Substitutions in a minibinder against a Bacillales N-acetyltransferase domain-containing protein

Target sequence: MIIEINNKNKSEAEQILEIQIPSYKVEAELIQFDRIPRLFDTIQDLQECDETFYGYYVEGNLAGFISYMSMDESINICRMVVHPDHFNKGIASALLNHVLTTQKHAKSFIVQTGTANQPAVNLYEKHGFIEHKQDEIAEGIFLTQLIKYSN

Starting binder sequence: MSGEVREHARAVLEAMDRGDLDAISREVSRLEPDNPLASMIMRKAAEHPELREMFRRLVENFRGSDFELRRAFRKFLREARRILLEEERRRREQ

The predicted pose of the binder on its target:
Amino acid sequence: MIIEINNKNKSEAEQILEIQIPSYKVEAELIQFDRIPRLFDTIQDLQECDETFYGYYVEGNLAGFISYMSMDESINICRMVVHPDHFNKGIASALLNHVLTTQKHAKSFIVQTGTANQPAVNLYEKHGFIEHKQDEIAEGIFLTQLIKYSN
Amino acid sequence: MSGEVREHARAVLEAMDRGDLDAISREVSRLEPDNPLASMIMRKAAEHPELREMFRRLVENFRGSDFELRRAFRKFLREARRILLEEERRRREQ
Repeated sequence: MIIEINNKNKSEAEQILEIQIPSYKVEAELIQFDRIPRLFDTIQDLQECDETFYGYYVEGNLAGFISYMSMDESINICRMVVHPDHFNKGIASALLNHVLTTQKHAKSFIVQTGTANQPAVNLYEKHGFIEHKQDEIAEGIFLTQLIKYSN
Repeated sequence: MSGEVREHARAVLEAMDRGDLDAISREVSRLEPDNPLASMIMRKAAEHPELREMFRRLVENFRGSDFELRRAFRKFLREARRILLEEERRRREQ
């Protein structure tokens, strides 16, 4: 069940952090970069951000979430998080499809992920995202930006 | 590494002052790798005198840790995005 998360509510922000940290630790290991800023988010950071959050719940527990923001008629996917205990259950696909279908009026969808995070890159490509560019964020560490244009 | 965030923030400011959009994008990507909009916002801010001055004041007056500076930069990005979106909305309604 996919439900909007009220990230301004302390209890819901705590649930976000509970799964965000372990998920980004897995990404940090995959890309060999331990300074991912989202690993250091606080409850206040989540409560103050302008992102829209949708959560995937399993038996009443938050198993994953997606967040996004709009600008220039584009939807920018800011976070795609699945708790490691729920990997390979189609949760990330379901969350991504939710955004793609509810925001289908957008001109494009944009996302970034570590270039070495092959599972994430494959997920986005499977959903019609195309690699647009890479940016070096530290010596030898790259992010890949992918874009899907609405037809 | 204390001061790395400050170094990149200063480099963004200097690139904004000289109008070097590629340098802005490069330094912002190192400063905020988690936010796909950060470079776009900062490039637009470079052409916006009020936003450029706000960022200059942030960088020049900041007296905290790298962690605190990164949080302050996120607040700047939020405010800049709101201002830029409002201006675009008004432009479309002309």

The site on this N-acetyltransferase domain-containing protein includes a strand bearing Met69 and Met71, neighbouring strands bearing Asn76, Gln112 and Ile137, and a stretch of helix and loop that runs from Arg35, Pro37 and Arg38 to the acidic Asp41, Asp45 and Glu48. The 94-residue binder meets it mainly with its second, third and fifth helices and the loop after the second. All structures and outcomes here are computed, not measured, so every effect on binding is a prediction. Each design is compared with the parent sequence, meaning the best one so far, and each substitution is in the binder.

Design 1. Does changing arginine 70 to lysine damage the interface? Prediction: Yes, binding likely suffers. In the parent, Arg70 on the fifth helix rests against the target's Pro37. With lysine, the model cannot place the binder reliably, so there are no new contacts to compare. The positive charge is kept, which suggests that arginine's reach or flat guanidinium group matters. The starting sequence remains the parent.

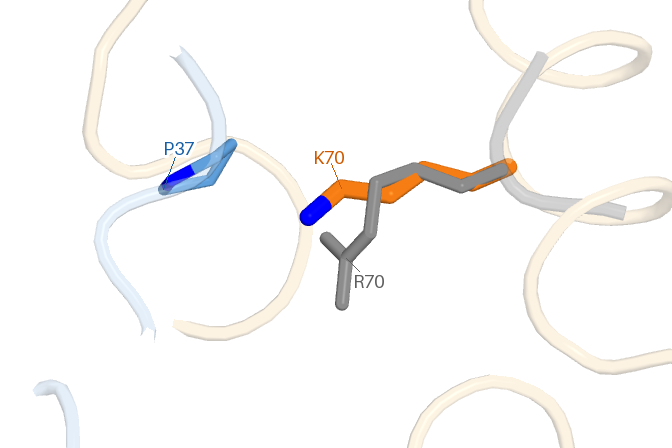
Arginine 70 to lysine near the target's Pro37, with the old side chain in gray, the new one in orange and target residues in blue. The close-ups each come from a single predicted structure, whose polar contacts are dashed; some don't hold up in repeat predictions, and the text doesn't count them.

Design 2. Is aspartate 34 to glycine affinity-enhancing, affinity-reducing or affinity-neutral? Prediction: Affinity-enhancing. The binder's loop residue Asp34 lies against the target's Pro37 and Arg38 and hydrogen bonds with Arg38. Glycine trades these contacts for a backbone hydrogen bond to the target's Gln112. The binder's Asn35 also bonds to Gln112, and its Ser29 to Asp135, although its Arg71 loses a bond to Thr42. Removing the side chain may let the loop settle closer to the target's strands. This design becomes the parent.

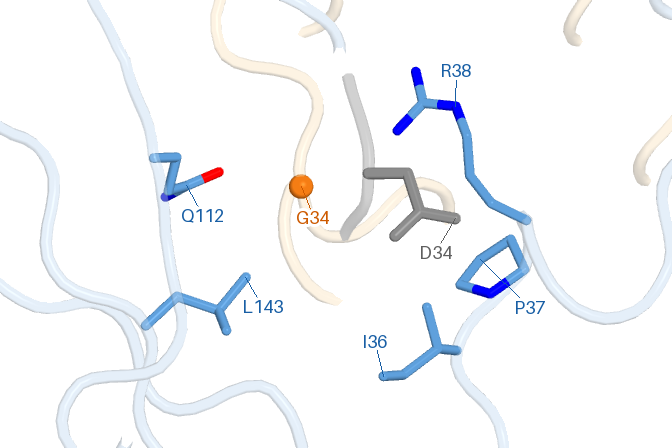
Aspartate 34 to glycine, with the target's Pro37, Arg38 and Gln112.

Design 3. Does the asparagine 35 to histidine variant bind more strongly? Prediction: No, it appears comparable. The backbone of loop residue Asn35 hydrogen bonds to the target's Gln112, whereas histidine only grazes Gln112 and Met69. The binder loses hydrogen bonds to Asp135 and Glu136, but its Arg81 gains a salt bridge with Asp50 and its Pro36 meets Cys78. The gains and losses may cancel, and the parent keeps Asn35.

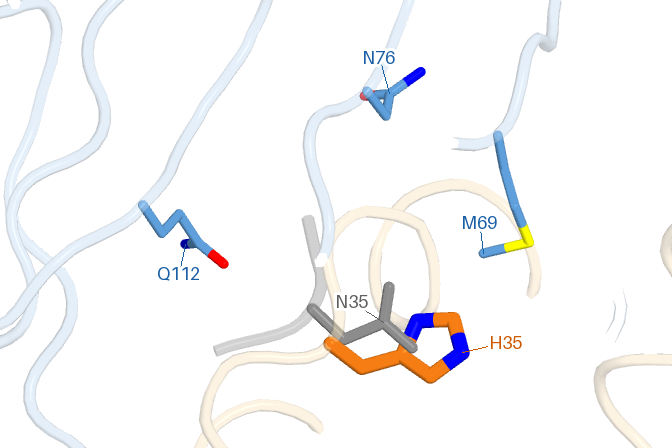
Asparagine 35 to histidine, with the target's Met69, Asn76 and Gln112.

Design 4. True or false: leucine 84 to threonine would boost affinity. Prediction: False; affinity falls sharply. Leu84, on the fifth helix, is among the binder side chains gathered around the target's Met71. The variant yields no trustworthy bound arrangement. Threonine is shorter, more polar and less suited to a helix, so it probably covers the methionine poorly. Leucine stays.

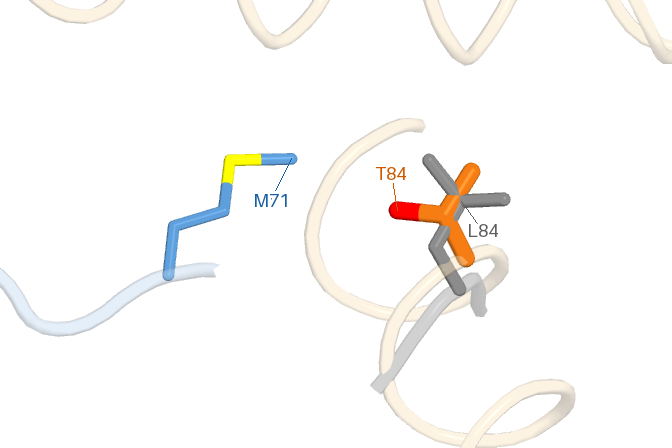
Leucine 84 to threonine beside the target's Met71.

Design 5. How does arginine 71 to phenylalanine affect the bound state? Prediction: The bound state is strongly destabilised. The binder's Arg71, also on the fifth helix, forms a salt bridge with the target's Asp45. With phenylalanine, the binder's position becomes uncertain. An uncharged ring cannot pair with a carboxylate, which plausibly makes it a poor match for this acidic patch. The substitution is dropped.

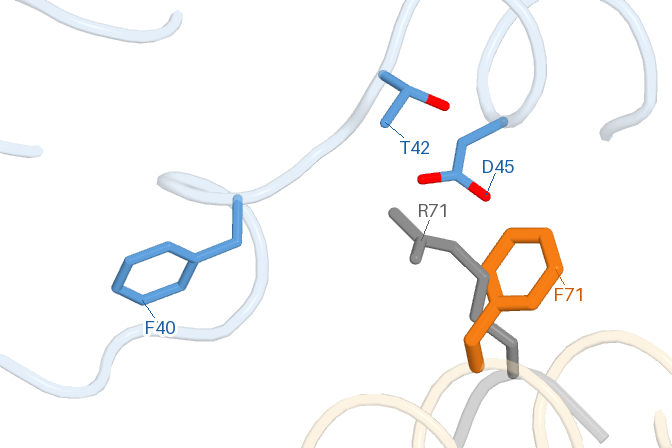
Arginine 71 to phenylalanine, with the target's Phe40, Thr42 and Asp45.

Design 6. How does isoleucine 41 to lysine change affinity for the target? Prediction: It probably lowers it greatly. Ile41, on the binder's third helix, sits against the target's Met71, and the lysine variant has no dependable modelled placement. A charge within this nonpolar cluster is likely costly, and it could also disturb the binder's own packing. The parent is unchanged.

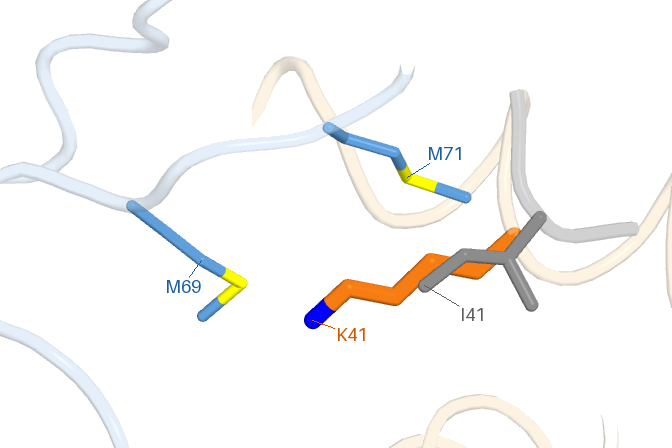
Isoleucine 41 to lysine, with the target's Met69 and Met71.

Design 7. Does changing arginine 30 to tyrosine harm the interface? Prediction: No, it likely benefits binding. Arg30, on the second helix, leans on the target's Ile137 and hydrogen bonds to the backbone of Glu136. Tyrosine keeps only the Ile137 contact, where a broad ring may fit better than a flexible, charged chain. The binder's Ser29 switches from Asp135 to Gln112, its Ser25 bonds to Lys133, and its Pro36 reaches Val111, while its Pro33 leaves Ile137. Tyr30 joins Gly34 in the new parent.

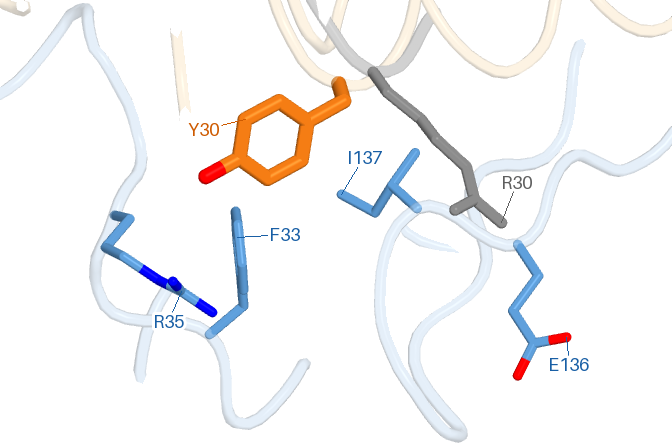
Arginine 30 to tyrosine, with the target's Phe33, Glu136 and Ile137.

Design 8. Does phenylalanine 67 to alanine count as enhancing, reducing or neutral for affinity? Prediction: Affinity-neutral. Phe67, on the binder's fifth helix, only brushes the target's Phe40, and alanine makes no consistent contact. The ring seems to contribute little to the interface. With nothing gained, the parent retains Phe67.

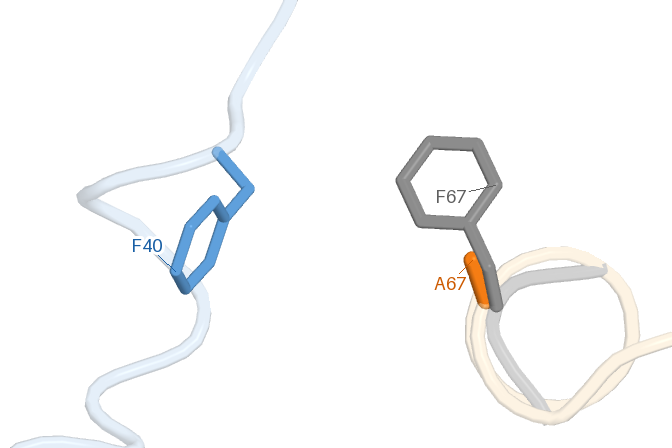
Phenylalanine 67 to alanine near the target's Phe40.

Design 9. Is the asparagine 35 to aspartate variant a stronger binder? Prediction: No, it appears to bind far more weakly. In this parent, Asn35 lightly touches the target's Arg38, Cys78 and Gln112; aspartate just reaches Gln112. The binder packs more around Ile137, but its Ser29 and Gly34 lose their hydrogen bonds to Gln112, and its Ser25 lets go of Lys133. Since the bulkier histidine is tolerated in an earlier parent, negative charge is a likelier cause than size. Asn35 stays.

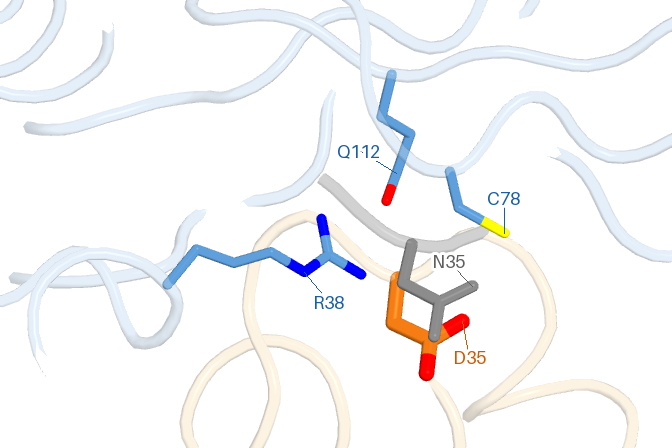
Asparagine 35 to aspartate, with the target's Arg38, Cys78 and Gln112.

Design 10. True or false: leucine 37 to asparagine would raise affinity. Prediction: False; affinity drops steeply. Leu37, on the third helix, nestles against the target's Met69, Met71 and Asn76. Asparagine still meets Met69 and adds a hydrogen bond to Asn76, but it loses Met71. The binder's bonds from Ser25 to Lys133 and from Ser29 to Gln112 also go. A new polar bond apparently cannot replace nonpolar cover over the methionines, and leucine is kept.

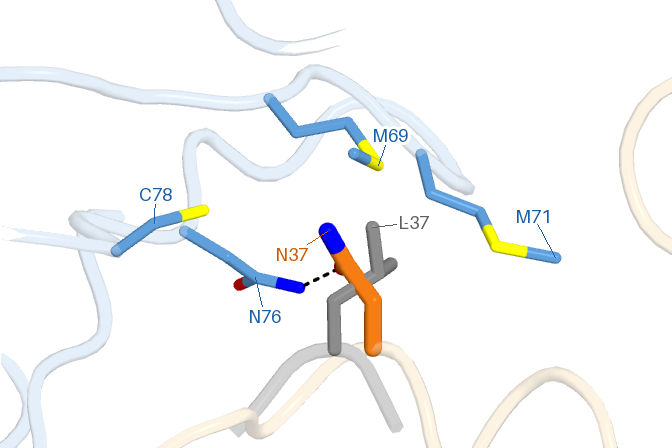
Leucine 37 to asparagine, with the target's Met69, Met71 and Asn76.

Design 11. What is the impact of glutamate 32 to phenylalanine on the bound state? Prediction: It is greatly destabilised. Glu32, at the end of the second helix, has only glancing contact with the target's Arg38 and Gln112, and phenylalanine merely skims Gln112. Elsewhere, the binder's Leu85 meets Met71 while its Arg74 loses a salt bridge with Asp41. Losing a negative charge near Arg38 may contribute, but the contacts do not fully explain so large an effect. Glu32 remains.

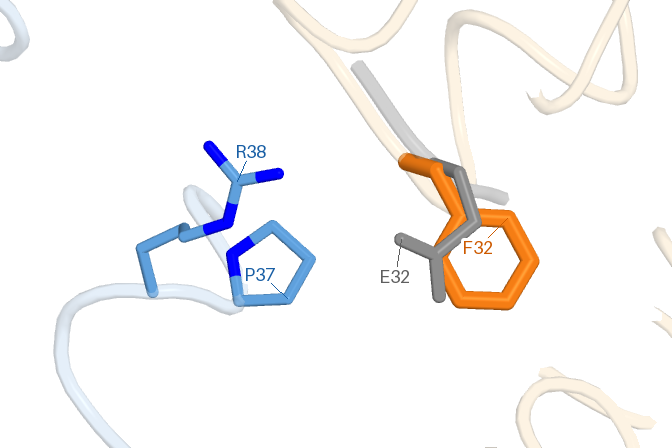
Glutamate 32 to phenylalanine, with the target's Pro37 and Arg38.

Design 12. What does arginine 78 to asparagine do to affinity? Prediction: It probably lowers it a great deal. The binder's Arg78, on the fifth helix, only grazes the target's Glu48 and Asp50 in this parent, and asparagine does likewise while also brushing Met69. The binder gains packing elsewhere but loses hydrogen bonds to Lys133 and Gln112. Arg78 forms a salt bridge with Glu48 in the starting model, so its charge may matter more than these faint contacts suggest. Arginine is retained.

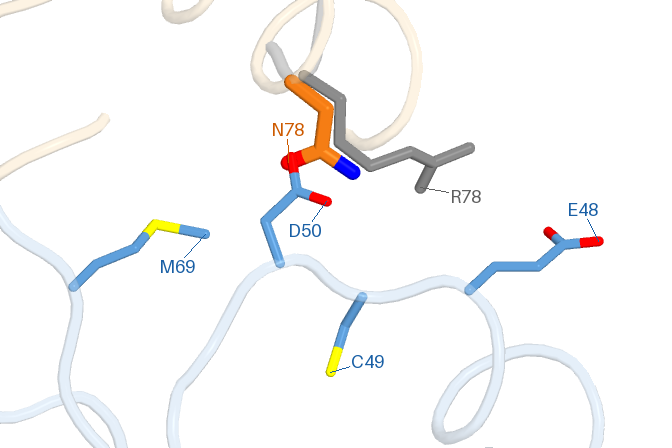
Arginine 78 to asparagine, with the target's Glu48, Asp50 and Met69.

Design 13. Does changing proline 33 to glycine weaken the interface? Prediction: No, binding likely improves. Loop residue Pro33 rests on the target's Pro37, whereas glycine has only slight contact with Pro37, Gln112 and Leu143. The binder's Asn35 now packs against Cys78, its Pro36 against Asn76, and its Ser29 regains the bond to Asp135. Its Ser25 leaves Lys133, and its Arg70 leaves Pro37. A more flexible loop may seat its neighbours better. Gly33 is carried into the new parent.

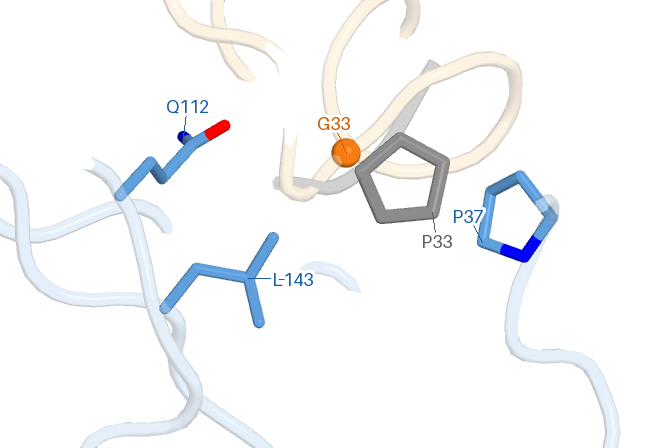
Proline 33 to glycine, with the target's Pro37, Gln112 and Leu143.

Design 14. Is glycine 34 to serine enhancing, reducing or neutral for affinity? Prediction: Strongly affinity-reducing. Gly34 bonds through its backbone to the target's Gln112. Serine packs against Gln112 and bonds to that residue's backbone, and the binder's Asn35 gains a bond to it too. However, the contacts with Cys78, Asn76 and Asp135 that arrive with Gly33 are lost. Both serine and aspartate fare worse than glycine here, suggesting that a side chain keeps the loop from its best fit. Gly34 stays.

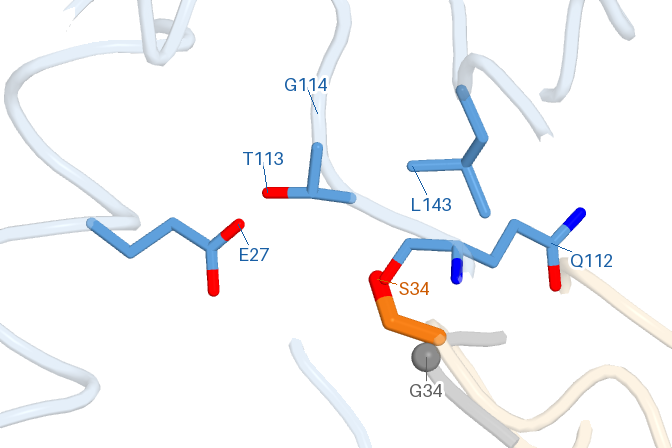
Glycine 34 to serine, with the target's Gln112, Thr113, Gly114 and Leu143.

Design 15. Does the glutamate 4 to aspartate variant bind more tightly? Prediction: No, it appears about the same. Glu4, on the first helix, forms a salt bridge with the target's Arg35, and aspartate preserves it. Either side-chain length seems to serve, and the parent keeps Glu4.

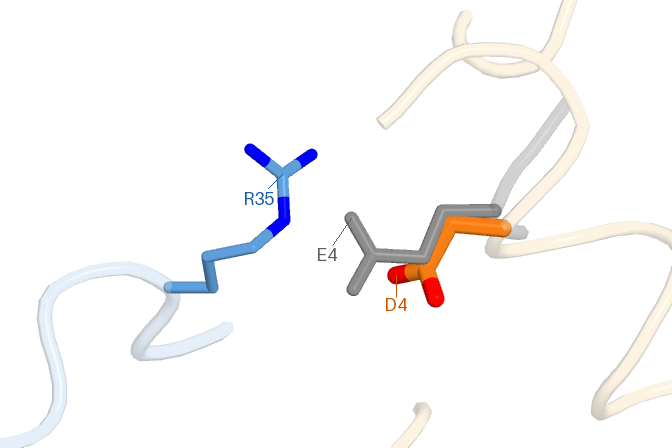
Glutamate 4 to aspartate beside the target's Arg35.

The best sequence overall is design 13, which combines aspartate 34 to glycine, arginine 30 to tyrosine and proline 33 to glycine. It is predicted to bind far better than the start, with a confidently modelled interface.

Final binder sequence: MSGEVREHARAVLEAMDRGDLDAISREVSYLEGGNPLASMIMRKAAEHPELREMFRRLVENFRGSDFELRRAFRKFLREARRILLEEERRRREQ

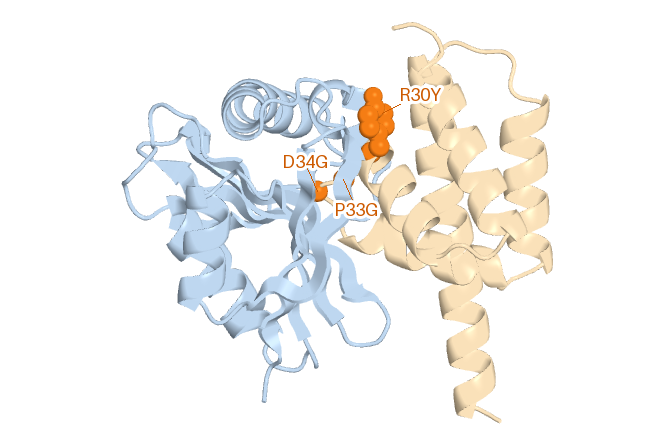
The whole final complex, with the target in pale blue, the binder in pale orange and the side chains that differ from the start as orange spheres.

What does this target want from a binder? The predictions favor nonpolar side chains around its Met69 and Met71, supplied by the binder's Leu37, Met40 and Leu84, with isoleucine kept at 41. They favor arginines along the fifth helix: Arg71, Arg74 and Arg78 face the target's Asp41, Asp45 and Glu48, and arginine is preferred to lysine at 70. The binder's Tyr30 suits the target's Phe33 and Ile137, while glycines at 33 and 34 appear to let the loop fit against Gln112, Cys78 and Asn76. Acidic residues at 4 and 32 pair with the target's Arg35 and Arg38.

The predictions argue against polar or charged replacements at binder positions 37, 41 and 84, removing the positive charge at 71 or 78, aspartate at 35, phenylalanine at 32, and even a small side chain at 34. An added hydrogen bond is not expected to help if it costs the surrounding packing.